# Substitutions in a minibinder against a bacterial FeoA domain protein

A strand leucine stood out in the binding site of the target, a bacterial FeoA domain protein, because it offered both a hydrophobic side chain for packing and a backbone for hydrogen bonding. The starting design was a 92-residue minibinder.

Target sequence: MKLTDSTADMQGRILSVGGDDHFMNRITSIGITEGTAFQTVRNDRKMPVLIYLRETLISLNRADAERIEVEAV

Starting binder sequence: MKKILKEIKKIEKEYLIEKGIPIKIFDEKLKDKTVKELSEIMLKFMKELDPELYNKAIKKSKIDDDKEVKYGGLSVYKDDDGYVHIKFDPSQ

Modelled complex:
Amino acid sequence: MKLTDSTADMQGRILSVGGDDHFMNRITSIGITEGTAFQTVRNDRKMPVLIYLRETLISLNRADAERIEVEAV
Amino acid sequence: MKKILKEIKKIEKEYLIEKGIPIKIFDEKLKDKTVKELSEIMLKFMKELDPELYNKAIKKSKIDDDKEVKYGGLSVYKDDDGYVHIKFDPSQ
């Protein structure tokens, strides 16, 4: 499933990240890597997706969140 | 609708203010924005989330430098990698 398909309070892990090399380098640098555990804090339409990952809240716009594949754990 | 909006504000307020967990904004559109431009975005965000905190923030003197803008304990800054952070420090 895509990160944009997640719901508030969902526990998950990162399966893969799509996109060009620039996007993948930046997303990895903030800690979003394959196998990383996270929790969706907020996912409302028309707003950025807010996740809790590595003890930090990360705000992702919806276009970027659509590039991230996740699974519920 | 107003009830849902209040719930969203509560969740973000809990993490940022009560737990002191910083927010890192992953948005390429902010990469080249100045600290002044980021402060305007932050003020708009604060006004929507907590109008009382917004009113307090605009009344206090702000510390304005190249790296950080502060409003009543909330701060907006860019790290060395260019990512925007929002944190709350009530001691300020």

That leucine, L57, and nearby S59 formed backbone hydrogen bonds with binder residues P22, K24 and F26, in and just before the binder's first strand. The binder's first helix lay against target residues including R42 and M47, while its F26 and Y83 met the target helix bearing R26 and I30. All structures were predicted, and all outcomes were computed from their interfaces rather than measured. Each variant was made from, and compared with, the best design so far, called the template.

(1) E12I, K24Y and L30F together were predicted to bind better. Binder position 12 lost its salt bridge to target R42, Y24 kept the lysine's backbone bonds and packing on target I30, and position 30 remained without a steady contact. The binder shifted, bringing its E7 to target R42 and M47 and its I11 to L50, while I21 and F26 shed some contacts. No single substitution could be credited, and all three entered the template.

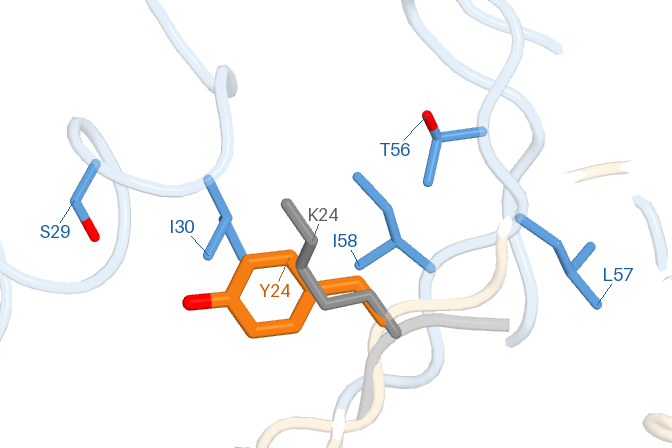
Binder substitution K24Y near target S29, I30, T56, L57 and I58, with the old side chain gray, the new one orange and target residues blue. These views use one predicted model apiece and draw its polar contacts as dashes; the description keeps to bonds found in a majority of the models.

(2) E7Y, D27S and Y83D left predicted binding about the same. In the first helix, Y7 gave up the salt bridge to target R42 and lay against M47 and P48. S27 gained a hydrogen bond to target N61, and D83 replaced packing on target R26 with a salt bridge. Gains and losses may have cancelled, and the template was kept.

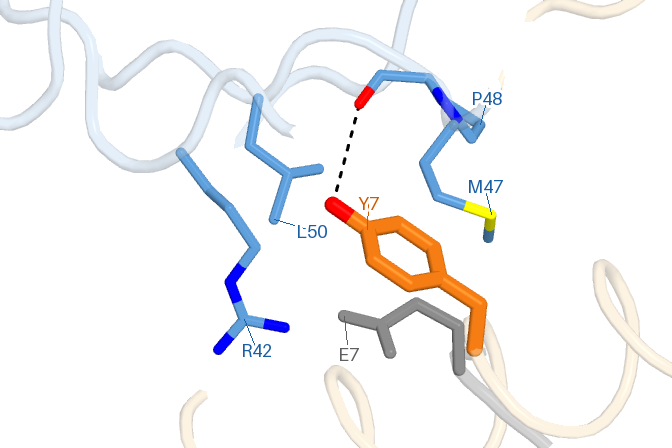
Binder substitution E7Y beside target R42, M47, P48 and L50.

(3) With I4W, the design was about as likely to bind, by the model. The isoleucine in the first helix had only grazed target M47 and P48, whereas the larger tryptophan rested on both. Binder K3 and D81 also gained contacts, but the added packing brought no evident benefit, and W4 was not retained.

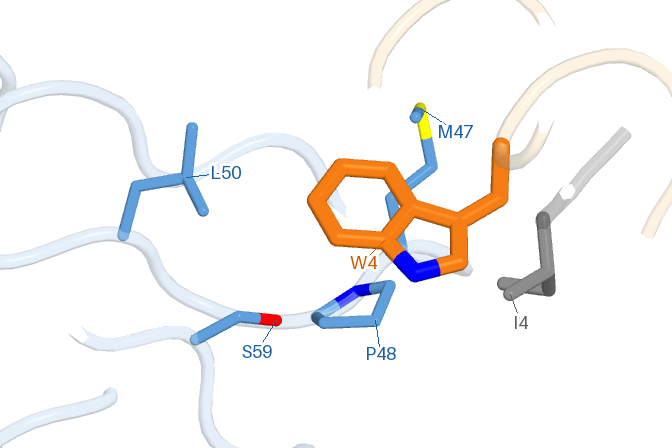
Binder substitution I4W with target M47, P48, L50 and S59.

(4) E7D was predicted to boost binding. Like the glutamate, the aspartate formed a salt bridge with target R42 and touched M47, while binder I11 lost a contact with target L57. A shorter, less flexible acid may hold the same ion pair at a lower entropic cost, although the contacts themselves did not explain the gain. D7 joined the template.

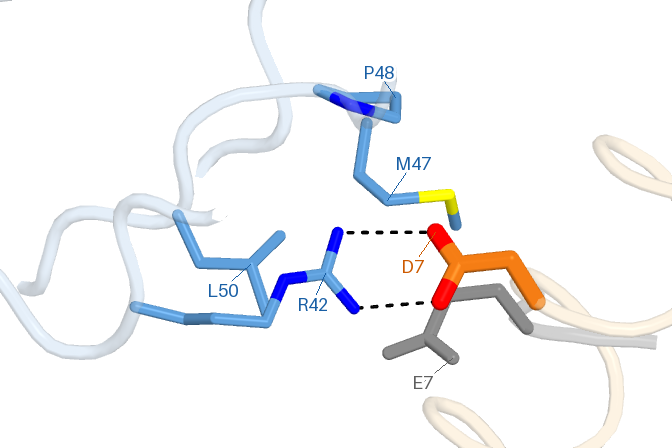
Binder substitution E7D near target R42, M47, P48 and L50.

(5) P22Y made the design far less likely to bind, by the model. The proline, in the loop leading into the first strand, had made a backbone hydrogen bond with target L57. With tyrosine the binder could not be placed reliably, so no new contacts could be assigned. The bulky ring may have fitted poorly where the chains began to pair, and the variant was dropped.

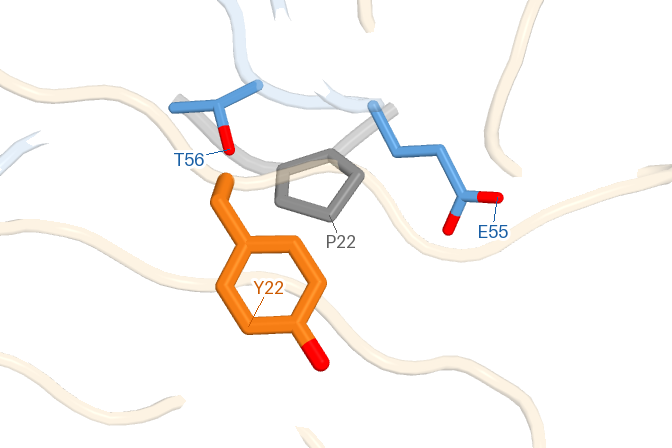
Binder substitution P22Y beside target E55 and T56.

(6) The I11Y variant was predicted to bind worse. The tyrosine kept the isoleucine's contact with target L50, reached L57 and hydrogen-bonded to R42, but binder Y15, a helical turn away, lost contact with target V41. The larger side chain may have disturbed the seating of the helix despite making more contacts itself. I11 was retained.

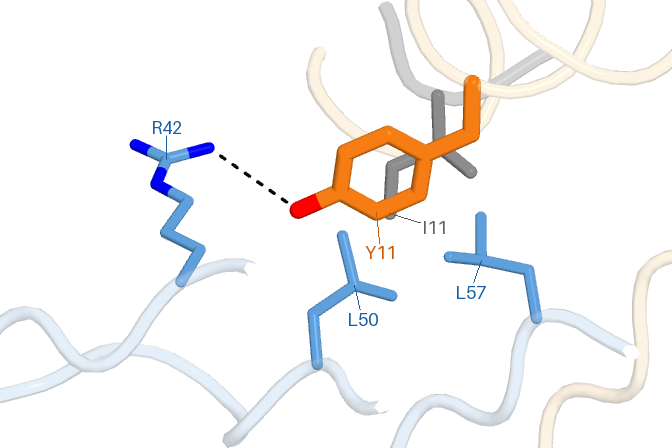
Binder substitution I11Y among target R42, L50 and L57.

(7) Combining D7F with D81Y had no appreciable effect on predicted binding. F7 spread over target M47, P48 and L50 but could not form the salt bridge to R42. In a binder loop, Y81 still touched target H22 but lost the aspartate's hydrogen bond to it and salt bridge to R26. Hydrophobic packing may have offset the lost polar interactions. Neither substitution was kept.

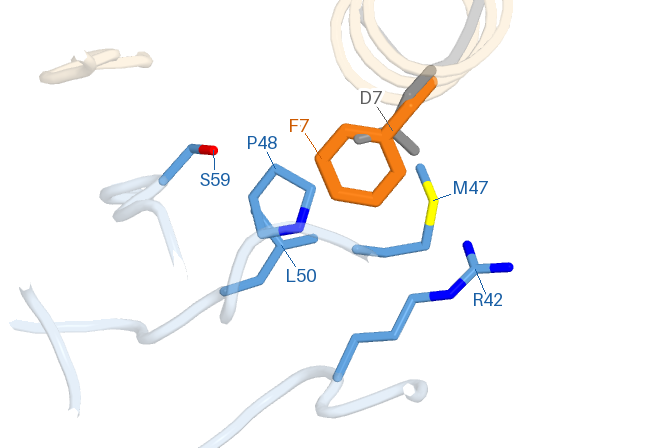
Binder substitution D7F with target R42, M47, P48, L50 and S59.

(8) D27S with D81N was predicted to bind about as well as the template. S27 lost the aspartate's hydrogen bond to target N61, and neutral N81 kept only packing on target H22, while binder H85 came against target R26. The polar contacts of these two aspartates therefore appeared dispensable. The template stayed as it was.

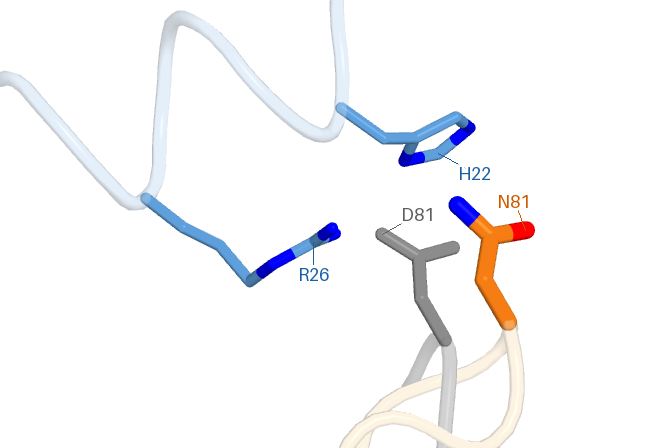
Binder substitution D81N near target H22 and R26.

(9) K3M and Y24N together were predicted to diminish binding. M3 lost the lysine's contact with target M47. N24 preserved the backbone bonds to target L57 and S59 and still touched I30, but neighbouring binder I23 no longer packed against L57. Either loss could have mattered, as could asparagine's weaker preference for strands, and both substitutions were discarded.

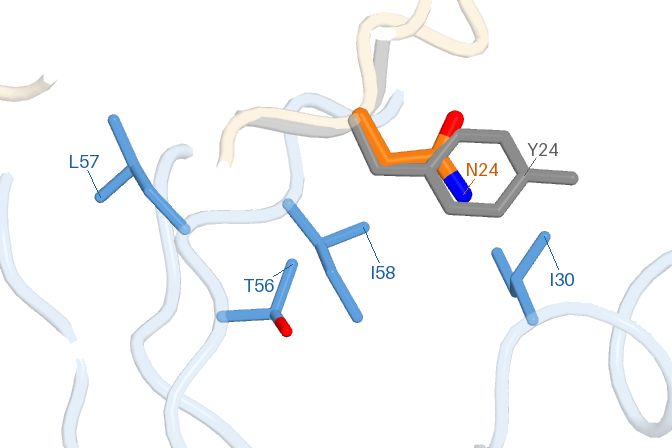
Binder substitution Y24N beside target I30, T56, L57 and I58.

(10) The variant carrying I23T and Y24R was predicted to bind far worse. The contacts did not explain this: T23 still met target L57, and R24 retained both the backbone pairing and the packing on target I30. Polar and charged groups may simply have covered these hydrophobic residues less favorably. The two effects were not separated, and the template was unchanged.

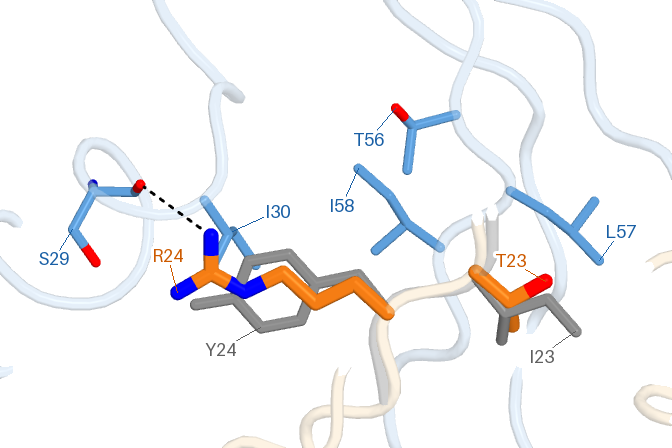
Binder substitutions Y24R and I23T with target S29, I30, T56, L57 and I58.

(11) D81L neither boosted nor diminished predicted binding to any clear degree. Leucine stayed against target H22 without the hydrogen bond to it or the salt bridge to R26. This single substitution supported what variants 7 and 8 had suggested, that the charge at binder position 81 contributed little overall. D81 remained.

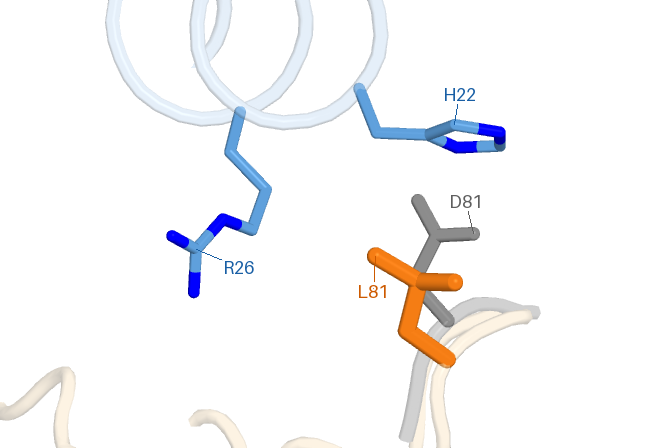
Binder substitution D81L beside target H22 and R26.

(12) By the model, D79L left the likelihood of binding essentially unchanged. The aspartate, in the binder's fourth strand, had scarcely reached target R26, whereas leucine packed against it. Binder Y83 gained contact with target D64, and binder D81 lost its packing on target H22. This apparently even exchange was not carried forward.

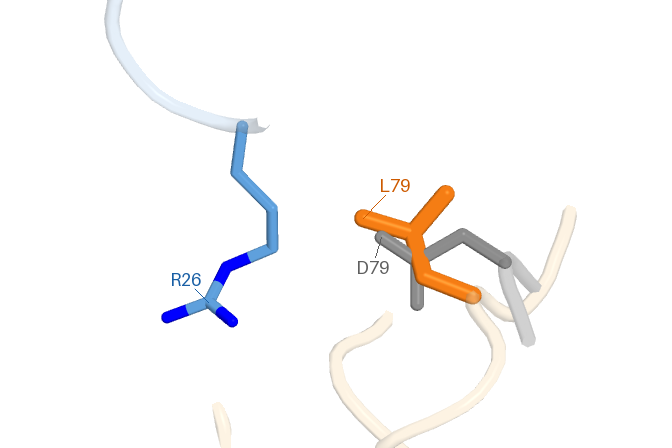
Binder substitution D79L next to target R26.

(13) P22N together with I23V made the design more likely to bind, by the model. N22 kept the backbone hydrogen bond to target L57, while the smaller V23 only brushed T56 and L57, so added packing did not account for the gain. Removing the proline ring may have let the entry to the strand settle more favorably. Both substitutions passed into the template.

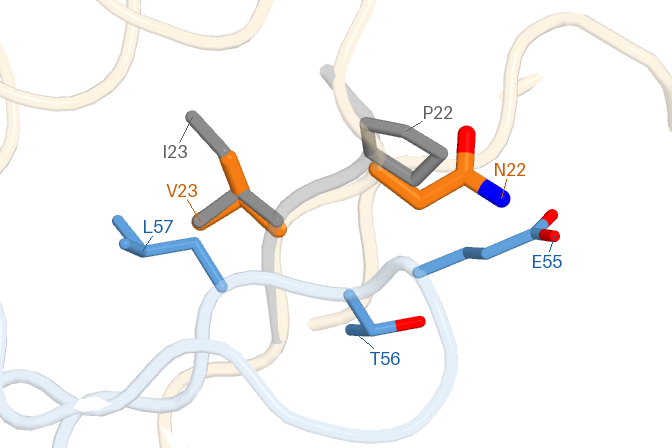
Binder substitutions P22N and I23V near target E55, T56 and L57.

(14) D7E with Y15F was predicted to diminish binding greatly. E7 still touched target M47, but target R42 now formed its salt bridge with binder E14, and binder D27 lost its hydrogen bond to target N61. F15 kept the tyrosine's contacts with target V41 and L57. The result agreed with the preference for aspartate in variant 4, although the missing tyrosine hydroxyl may also have mattered. D7 and Y15 were retained.

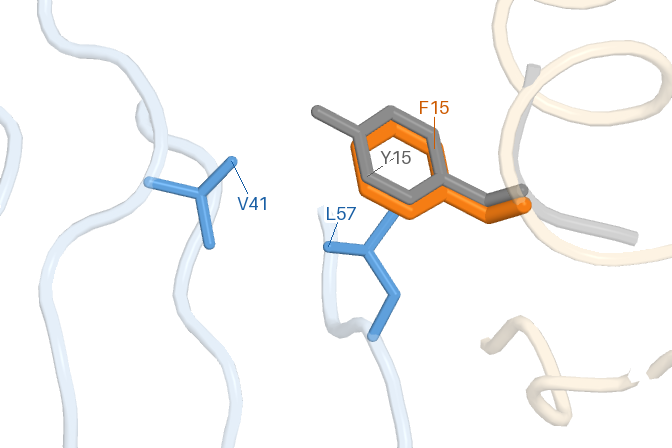
Binder substitution Y15F with target V41 and L57.

(15) I21T, paired with the reversion N22P, was predicted to bind worse. In the loop, T21 kept the contact with target Y52 and added T56, and P22 preserved the backbone bond to target L57. Restored proline rigidity would fit variant 13, but a more polar residue against the Y52 ring was also a plausible cause. The variant was set aside.

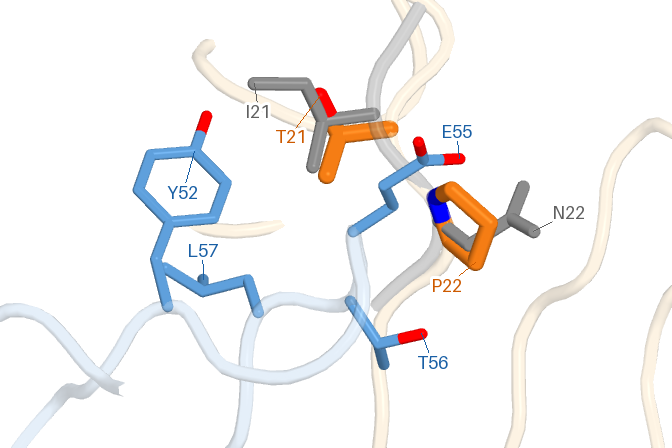
Binder substitutions I21T and N22P beside target Y52, E55, T56 and L57.

(16) With F26I and E28D, the design was predicted to bind better. I26 kept the backbone bond to target S59 and the packing on R26, and exchanged the phenylalanine's contacts with target I27 and L60 for I30. In the following loop, D28 hydrogen-bonded to target N61, which the glutamate had hardly reached, while binder D27 lost its own bond to N61. The strand-favoring isoleucine, the relocated hydrogen bond or both may have helped, and both substitutions were kept.

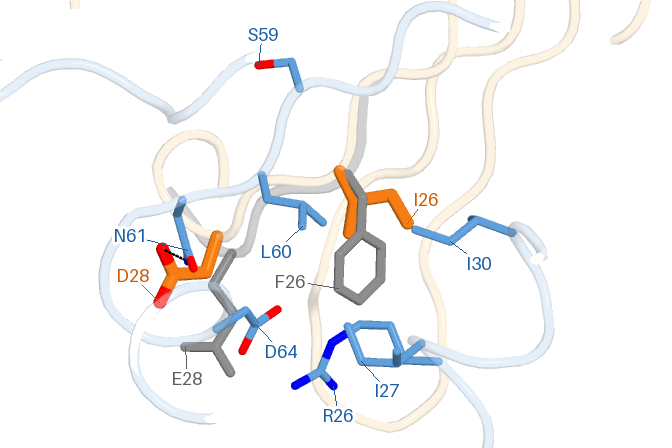
Binder substitutions F26I and E28D among target R26, I27, I30, S59, L60, N61 and D64.

Variant 16 was the best design overall. It carried E7D, E12I, P22N, I23V, K24Y, F26I, E28D and L30F, had a confidently modelled interface, and was predicted to bind far better than the starting design.

Final binder sequence: MKKILKDIKKIIKEYLIEKGINVYIIDDKFKDKTVKELSEIMLKFMKELDPELYNKAIKKSKIDDDKEVKYGGLSVYKDDDGYVHIKFDPSQ

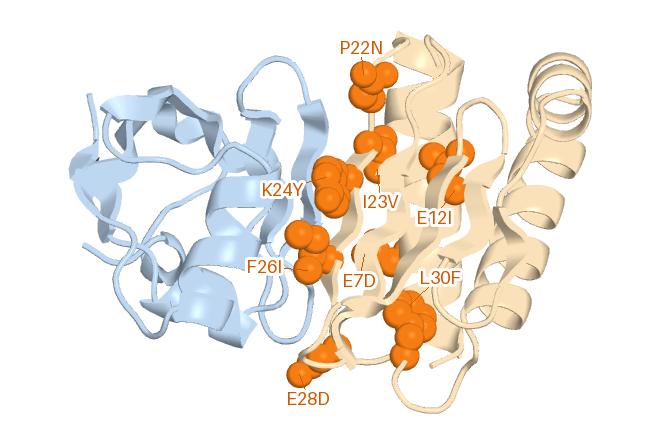
The final complex, with the target pale blue, the binder pale orange and side chains that differ from the start as orange spheres.

For this target, the predictions favored backbone pairing of binder positions 22, 24 and 26 with target L57 and S59, flanked by hydrophobic packing. The preferred side chains were isoleucine at 21 against target Y52, asparagine at 22, valine at 23, tyrosine at 24 and isoleucine at 26 against target I30, and aspartate at 28 for target N61, although these preferences came from combined substitutions. In the first helix, they favored a short acid at 7 for target R42, a compact hydrophobic residue at 11 for L50, and the original tyrosine at 15 over L57.

The predictions disfavored tyrosine at binder positions 11 and 22 and, less certainly, more polar replacements at 21, 23 and 24. Extra hydrophobic bulk at 4 or 79 offered no clear advantage, and position 81 tolerated several side chains despite the loss of its salt bridge to target R26.